Binding a strand edge and a helix face on a fungal dehydrogenase

An exposed strand edge offers backbone groups that need hydrogen-bond partners, while the nonpolar surface beside it needs cover from water. How can one small protein supply both? The target is a putative short-chain dehydrogenase/reductase from Diplodia seriata, and the binder has 63 residues. All structures and binding changes here come from computation, with nothing measured in a lab.

Target sequence: MDVTKAADWKAAIDAAVHKHGHVDILVNNAGTTYKNKPTVDVTEDEWEKVFNVNVKSVFLGSNAFIPSVIERGQGGVMINIASTGATRPRPGLVWYNSTKAAVSNATKGLAAEYGPHGIRVNSVCPLLSGTGLFESFVGLPPTPENMQKFLFNVPMGRLCEPQDVAGACLFLASDDAKFVTGINMEVDGGKCI

Starting binder, the initial lead: MKDYNFIYIDKDTGKAIIVAAAPDASEETKELNLAIAKRLAKYFFGSDKVERLSGPWVDEEDL

Predicted starting complex, target first:
């Protein structure tokens, strides 16, 4: 499925409903970036790619998911994977961070609009996960020295891991979060405080 | 590693779950997508087996 194509979203929702009768939980985990650089050096192609992947995918996913959930009338859950860059941006990723701020704000708007239909909409805002993306996000090689400098402002002293995000998503999807909607939940070891 | 969009159904609770990622996602984004899908599947079904929207069933050893 290409998350930037409306037809692919329709096909995915239709396949799920045909096979399983409904869809109850959507996690929008589409994300891409360009390599850290001065804002004036970002190309239109890089700008369009991050907006198409990071923002348009949430728009198209919402248009496919929300009507299906409302029609069934049993409520639903949307979880959007944003970033700490939405609230505490670093130099060199202005437009990537802007896309994640758009996702965080759309989360609030969707929660407010569709709360009456029993649809909860929240975001998870992870810190950088894994050393493979460190250079692209930070603009420096992932040496022990550069890692230590990055982690200086992380109270828990490590990068985010996939299981940290998965645990937050589980909580937000579960009945333990039945009164939680419209939040942007940092999973960042205290980075954003 | 193949690009994954996961769907999972708990017949007992009636839940169906989509975890969506771009087809050209980084290896880190693919790992995150799978970790989310497996964690939700384990909670709702007691099993971390997941189904791709367009492909065969995915076992742990295929990842």

The binder's second strand pairs with the target's strand around Ile25 to Val27, and its helix lies across target Pro162 to Ala173.

Binder loop residue Ala22 only grazes target Val3, Ala30 and Val53. Does glutamine in place of Ala22 leave binding intact? Yes, and it is predicted to improve it. Gln22 packs against target Ala30 and Val53 and hydrogen-bonds to the Gly31 backbone, so its reach and amide tip probably both help. This mutant becomes the current lead.

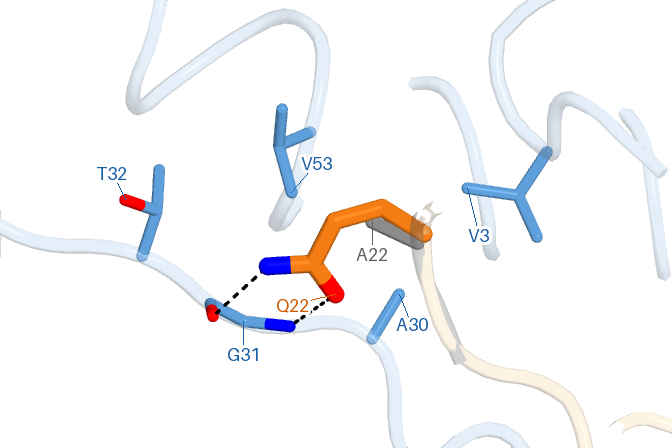
Glutamine (orange) in place of Ala22 (gray), with target Val3, Ala30, Gly31 and Val53 (blue). Throughout, dashed lines are the polar contacts of just the one model drawn; a bond that most other predictions lack is treated as absent in the text.

On the binder's pairing strand, Ala20 touches target Trp9; on its helix, Arg39 lies against target Ala166 and Leu170. With glycine in place of Ala20 and leucine in place of Arg39, does the binder hold on differently? Yes, its predicted hold weakens. Gly20 keeps the backbone bonds but loses Trp9, while Leu39 keeps arginine's partners. The missing methyl is a plausible cause, though neither substitution is tested alone.

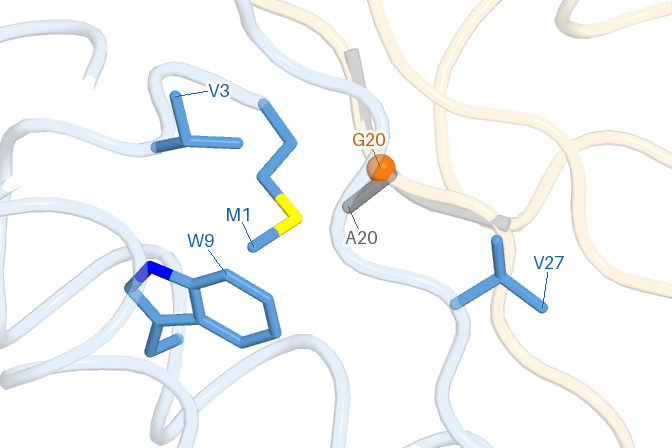
Glycine in place of Ala20, near target Val3, Trp9 and Val27.

Binder Lys15 rests on target Asp24 and Ile25, and Ala21 brushes target Met1, Val3, Asn29 and Ala30. With glutamine in place of Lys15 and threonine in place of Ala21, how does the mutant compare with the current lead? It is predicted to bind better. Gln15 retains Asp24, and Thr21 remains peripheral. Binder Gly14 and Ala16 gain backbone pairing with target His22, while Ala16 loses it with Ile25. This rearrangement may explain the gain, and both substitutions carry forward.

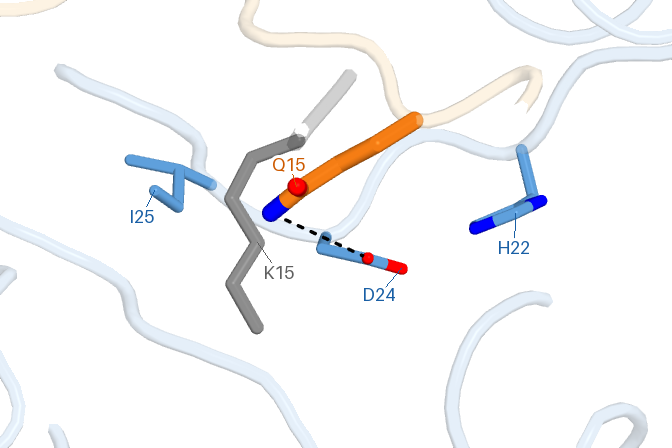
Glutamine in place of Lys15, beside target His22, Asp24 and Ile25.

Binder Ala20 meets target Trp9, and helical Ile36 nestles among target Val27, Ile81, Val165, Ala166 and Cys169. What is the likely effect of valine in place of both Ala20 and Ile36? Likely a loss in binding. Val20 adds target Met1 and Val3, but Val36 no longer reaches Ile81 or Val165. Crowding at the strand or an underfilled pocket could be responsible.

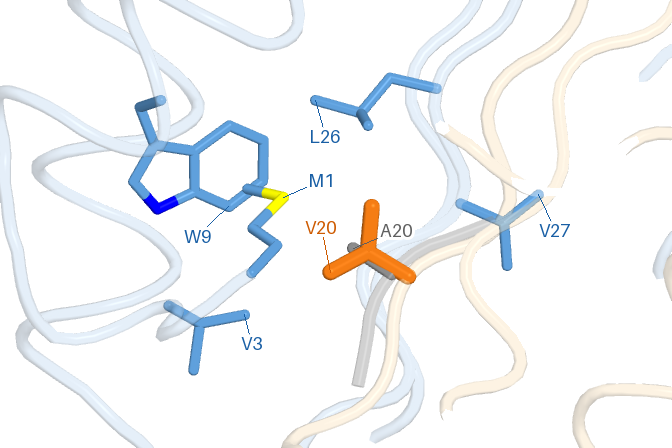
Valine in place of Ala20, near target Met1, Val3 and Trp9.

Binder Asp3 hydrogen-bonds to the target's Met1 backbone, and Phe44 covers target Ile25 and Ala173. Do isoleucine in place of Asp3 and asparagine in place of Phe44 improve or worsen binding? They worsen predicted binding greatly. Neither new residue keeps a stable contact. Uncovering the nonpolar patch probably hurts, though the lost hydrogen bond may share the blame.

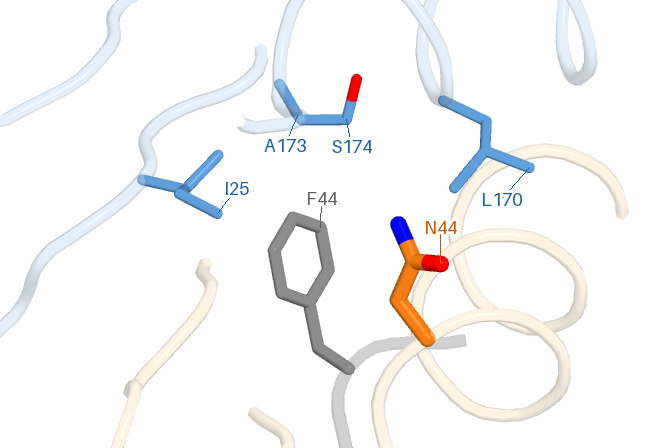
Asparagine in place of Phe44, near target Ile25, Leu170 and Ala173.

Does tyrosine in place of Phe44, the binder's ring on target Ile25 and Ala173, leave binding intact? No, it impairs predicted binding. Tyr44 keeps both contacts and adds hydrogen bonds to the backbone of target Ala173 and Ser174. These may not repay the cost of stripping water from a hydroxyl, so extra bonds need not mean a better design.

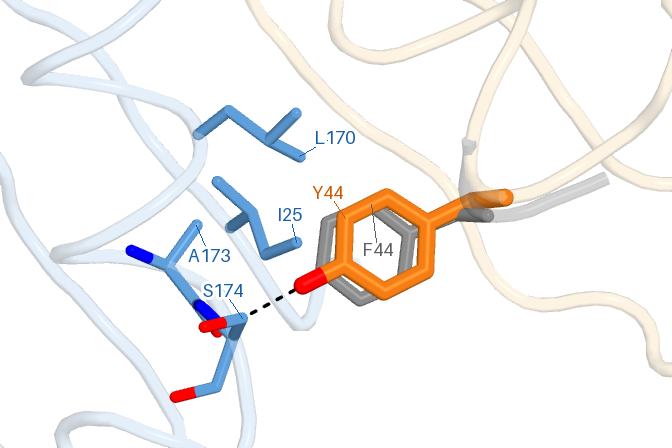
Tyrosine in place of Phe44, near target Ile25, Ala173 and Ser174.

Binder Ile18 touches target Val23 and Leu26 while pairing with the Ile25 and Val27 backbone. With methionine in place of Ile18, does the hold change? Not appreciably in the model, and the current lead stays. Met18 preserves the pairing and Leu26, trading Val23 for target Met1, Trp9 and Ala12. Either nonpolar side chain apparently suffices.

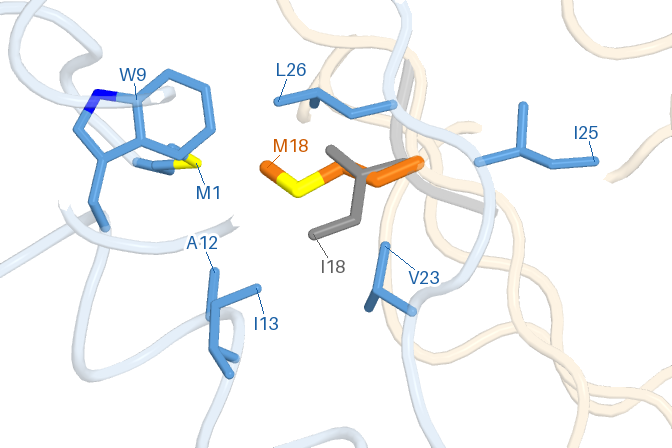
Methionine in place of Ile18, among target Met1, Trp9, Ala12 and Leu26.

Binder Ser54, in the third strand, and Trp57, in a loop, have no lasting target contact. How does a mutant with glycine in place of Ser54 and glutamate in place of Trp57 compare? Its predicted binding is comparable, and it is not kept. Both positions remain off the interface, which probably explains their tolerance.

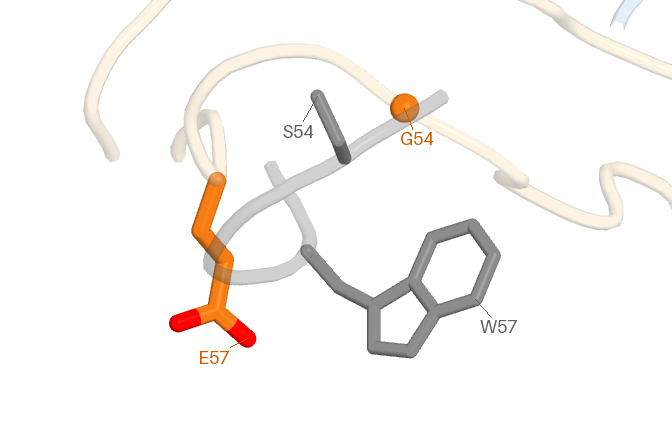
Glycine in place of Ser54 and glutamate in place of Trp57, with the old binder overlaid on the new pose and no target residue close enough to draw.

Binder Ala20 sits against target Trp9, and Ile36 occupies the pocket by target Val27 and Cys169. What is the likely effect of leucine in place of Ala20 and threonine in place of Ile36? Likely a large loss in binding. Leu20 adds target Met1, Thr36 loses Ile81 and Val165, and backbone pairing with target His22 disappears. Strand crowding and a hydroxyl in a greasy pocket are both plausible causes.

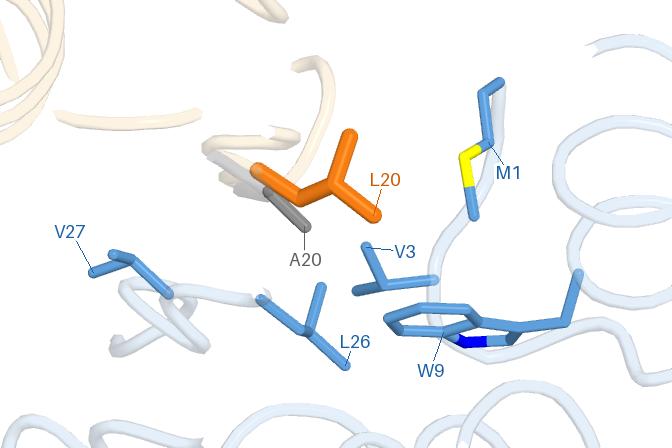
Leucine in place of Ala20, near target Met1, Val3 and Trp9.

On the binder's helix, Glu31 touches target Pro162, and Arg39 spans target Ala166 and Leu170. Do proline in place of Glu31 and valine in place of Arg39 help or hurt? They hurt predicted binding. Pro31 hardly reaches Pro162, while Val39 keeps both partners. Proline lacks a backbone NH and valine is a poor helix former, so either may unsettle the helix.

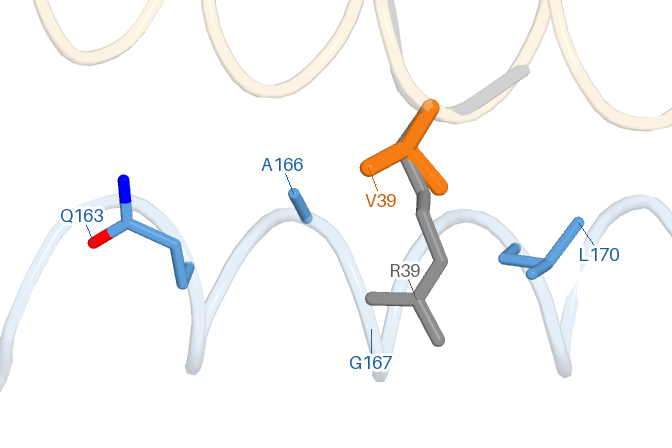
Valine in place of Arg39, facing target Ala166 and Leu170.

Binder Ile7 skims target Ala12, and Ile18 pairs with target Ile25 and Val27. Do alanine in place of Ile7 and proline in place of Ile18 leave binding intact? No, predicted binding suffers. Ala7 falls out of contact, and Pro18, having no NH to donate, loses the Ile25 bond. Since methionine preserves both pairing and predicted binding, the broken bond is a reasonable suspect, though Ala7 may contribute.

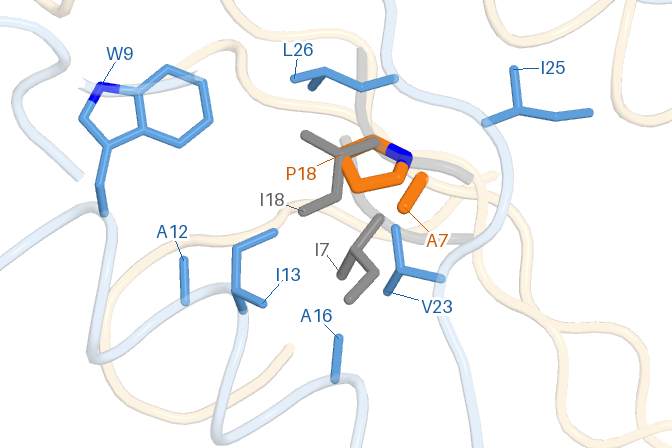
Proline in place of Ile18 and alanine in place of Ile7, near target Ala12, Ile25 and Leu26.

Binder Lys2 has no steady partner, and Ile9, in the first strand, leans on target Lys19. With glutamate in place of Lys2 and arginine in place of Ile9, does the binder hold on differently? Yes, it is predicted to hold on better. Glu2 stays out of contact, while Arg9 hydrogen-bonds to the backbone of target Ala16 and His18. Arginine may suit the exposed carbonyls where that helix ends, though its share is not isolated. Binder Glu51 loses its salt bridge to target Lys19, and Ile36 loses target Ile81. Both substitutions enter the current lead.

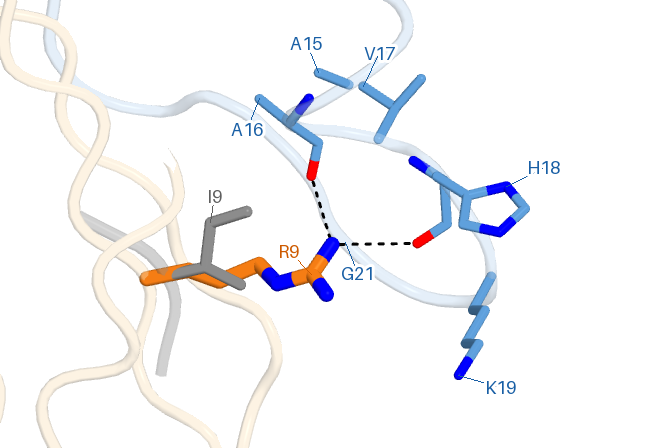
Arginine in place of Ile9, beside target Ala16, His18 and Lys19.

Binder Ala16 touches target Val23 and pairs with the His22 and Asp24 backbone. How does aspartate in place of Ala16 compare with the current lead? It is predicted to bind far worse. The pairing survives, but the carboxylate lies against the target's own Ala16 and Val23, and binder Arg9 loses its bond to target His18. Burying a charge among nonpolar groups is the likely penalty.

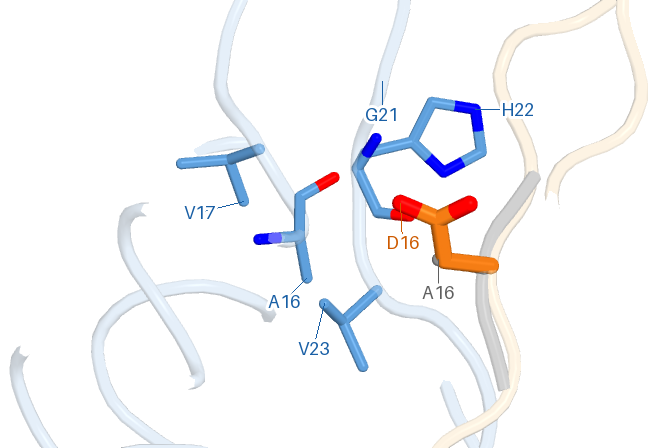
Aspartate in place of binder Ala16, near target Ala16, His22 and Val23.

Binder Tyr43 lies on target Leu170 and Ser174. What is the likely effect of histidine in place of Tyr43? Likely no real change, so tyrosine stays. His43 keeps Leu170 and loses Ser174, suggesting that the latter contact matters little.

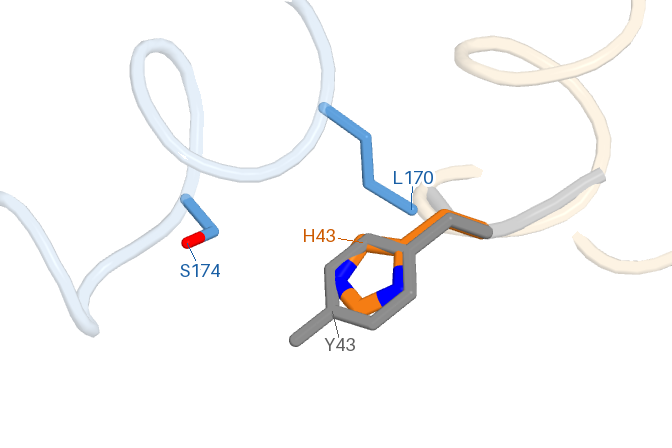
Histidine in place of Tyr43, beside target Leu170 and Ser174.

Binder Ile36 touches target Val27, Ala166 and Cys169, and Leu40 meets target Leu170. Do aspartate in place of Ile36 and tryptophan in place of Leu40 improve or worsen binding? They worsen the prediction severely. No reliable bound arrangement emerges, so the new contacts are unknown. A buried charge, an oversized ring or both could be responsible.

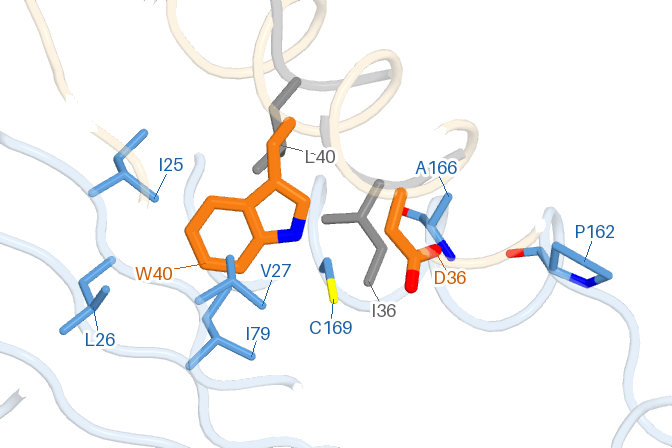
Aspartate in place of Ile36 and tryptophan in place of Leu40, overlaid on the earlier pose near target Val27, Ala166 and Cys169.

Binder Ala41, on the helix, has no persistent target contact. Does isoleucine in place of Ala41 leave binding intact? Yes, predicted binding is essentially untouched, and the current lead stays. Ile41 also finds no partner, so its bulk probably adds nothing to the interface.

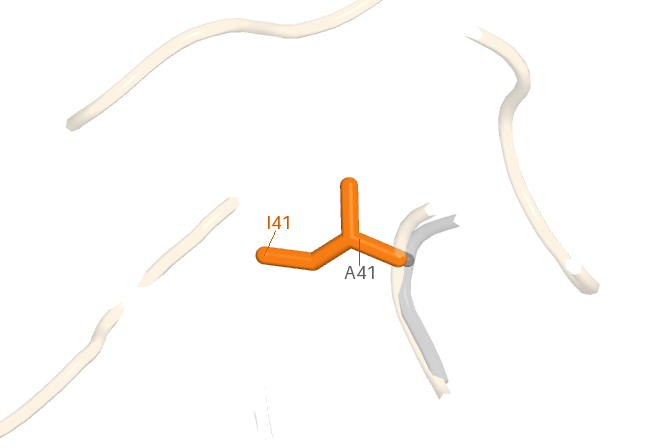
Isoleucine in place of Ala41, with no target residue close enough to draw.

The best design overall carries Glu2, Arg9, Gln15, Thr21 and Gln22. Its interface is modelled with confidence, and its predicted binding is far better than the starting binder's.

Final sequence: MEDYNFIYRDKDTGQAIIVATQPDASEETKELNLAIAKRLAKYFFGSDKVERLSGPWVDEEDL

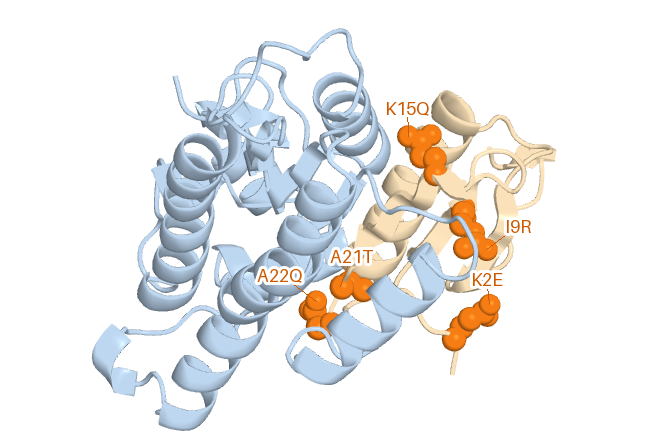
The final complex, with the target pale blue, the binder pale orange and the changed side chains as orange spheres.

The predictions favor an unbroken binder strand paired along target His22 to Ala30, with alanine at binder positions 16 and 20 and isoleucine or methionine at 18. On the helix, they favor Ile36, Leu40 and Phe44 over the nonpolar surface around target Val27, Cys169, Leu170 and Ala173, with Arg39 alongside and tyrosine or histidine at 43. At the rim, they favor long polar side chains that reach target backbone, namely Gln22 and probably Arg9. They disfavor charge at 16 and a hydroxyl on the ring at 44. Less certainly, because these changes come in pairs, they also disfavor resizing position 20, small or polar residues at 36 and 44, and proline within the pairing strand or helix.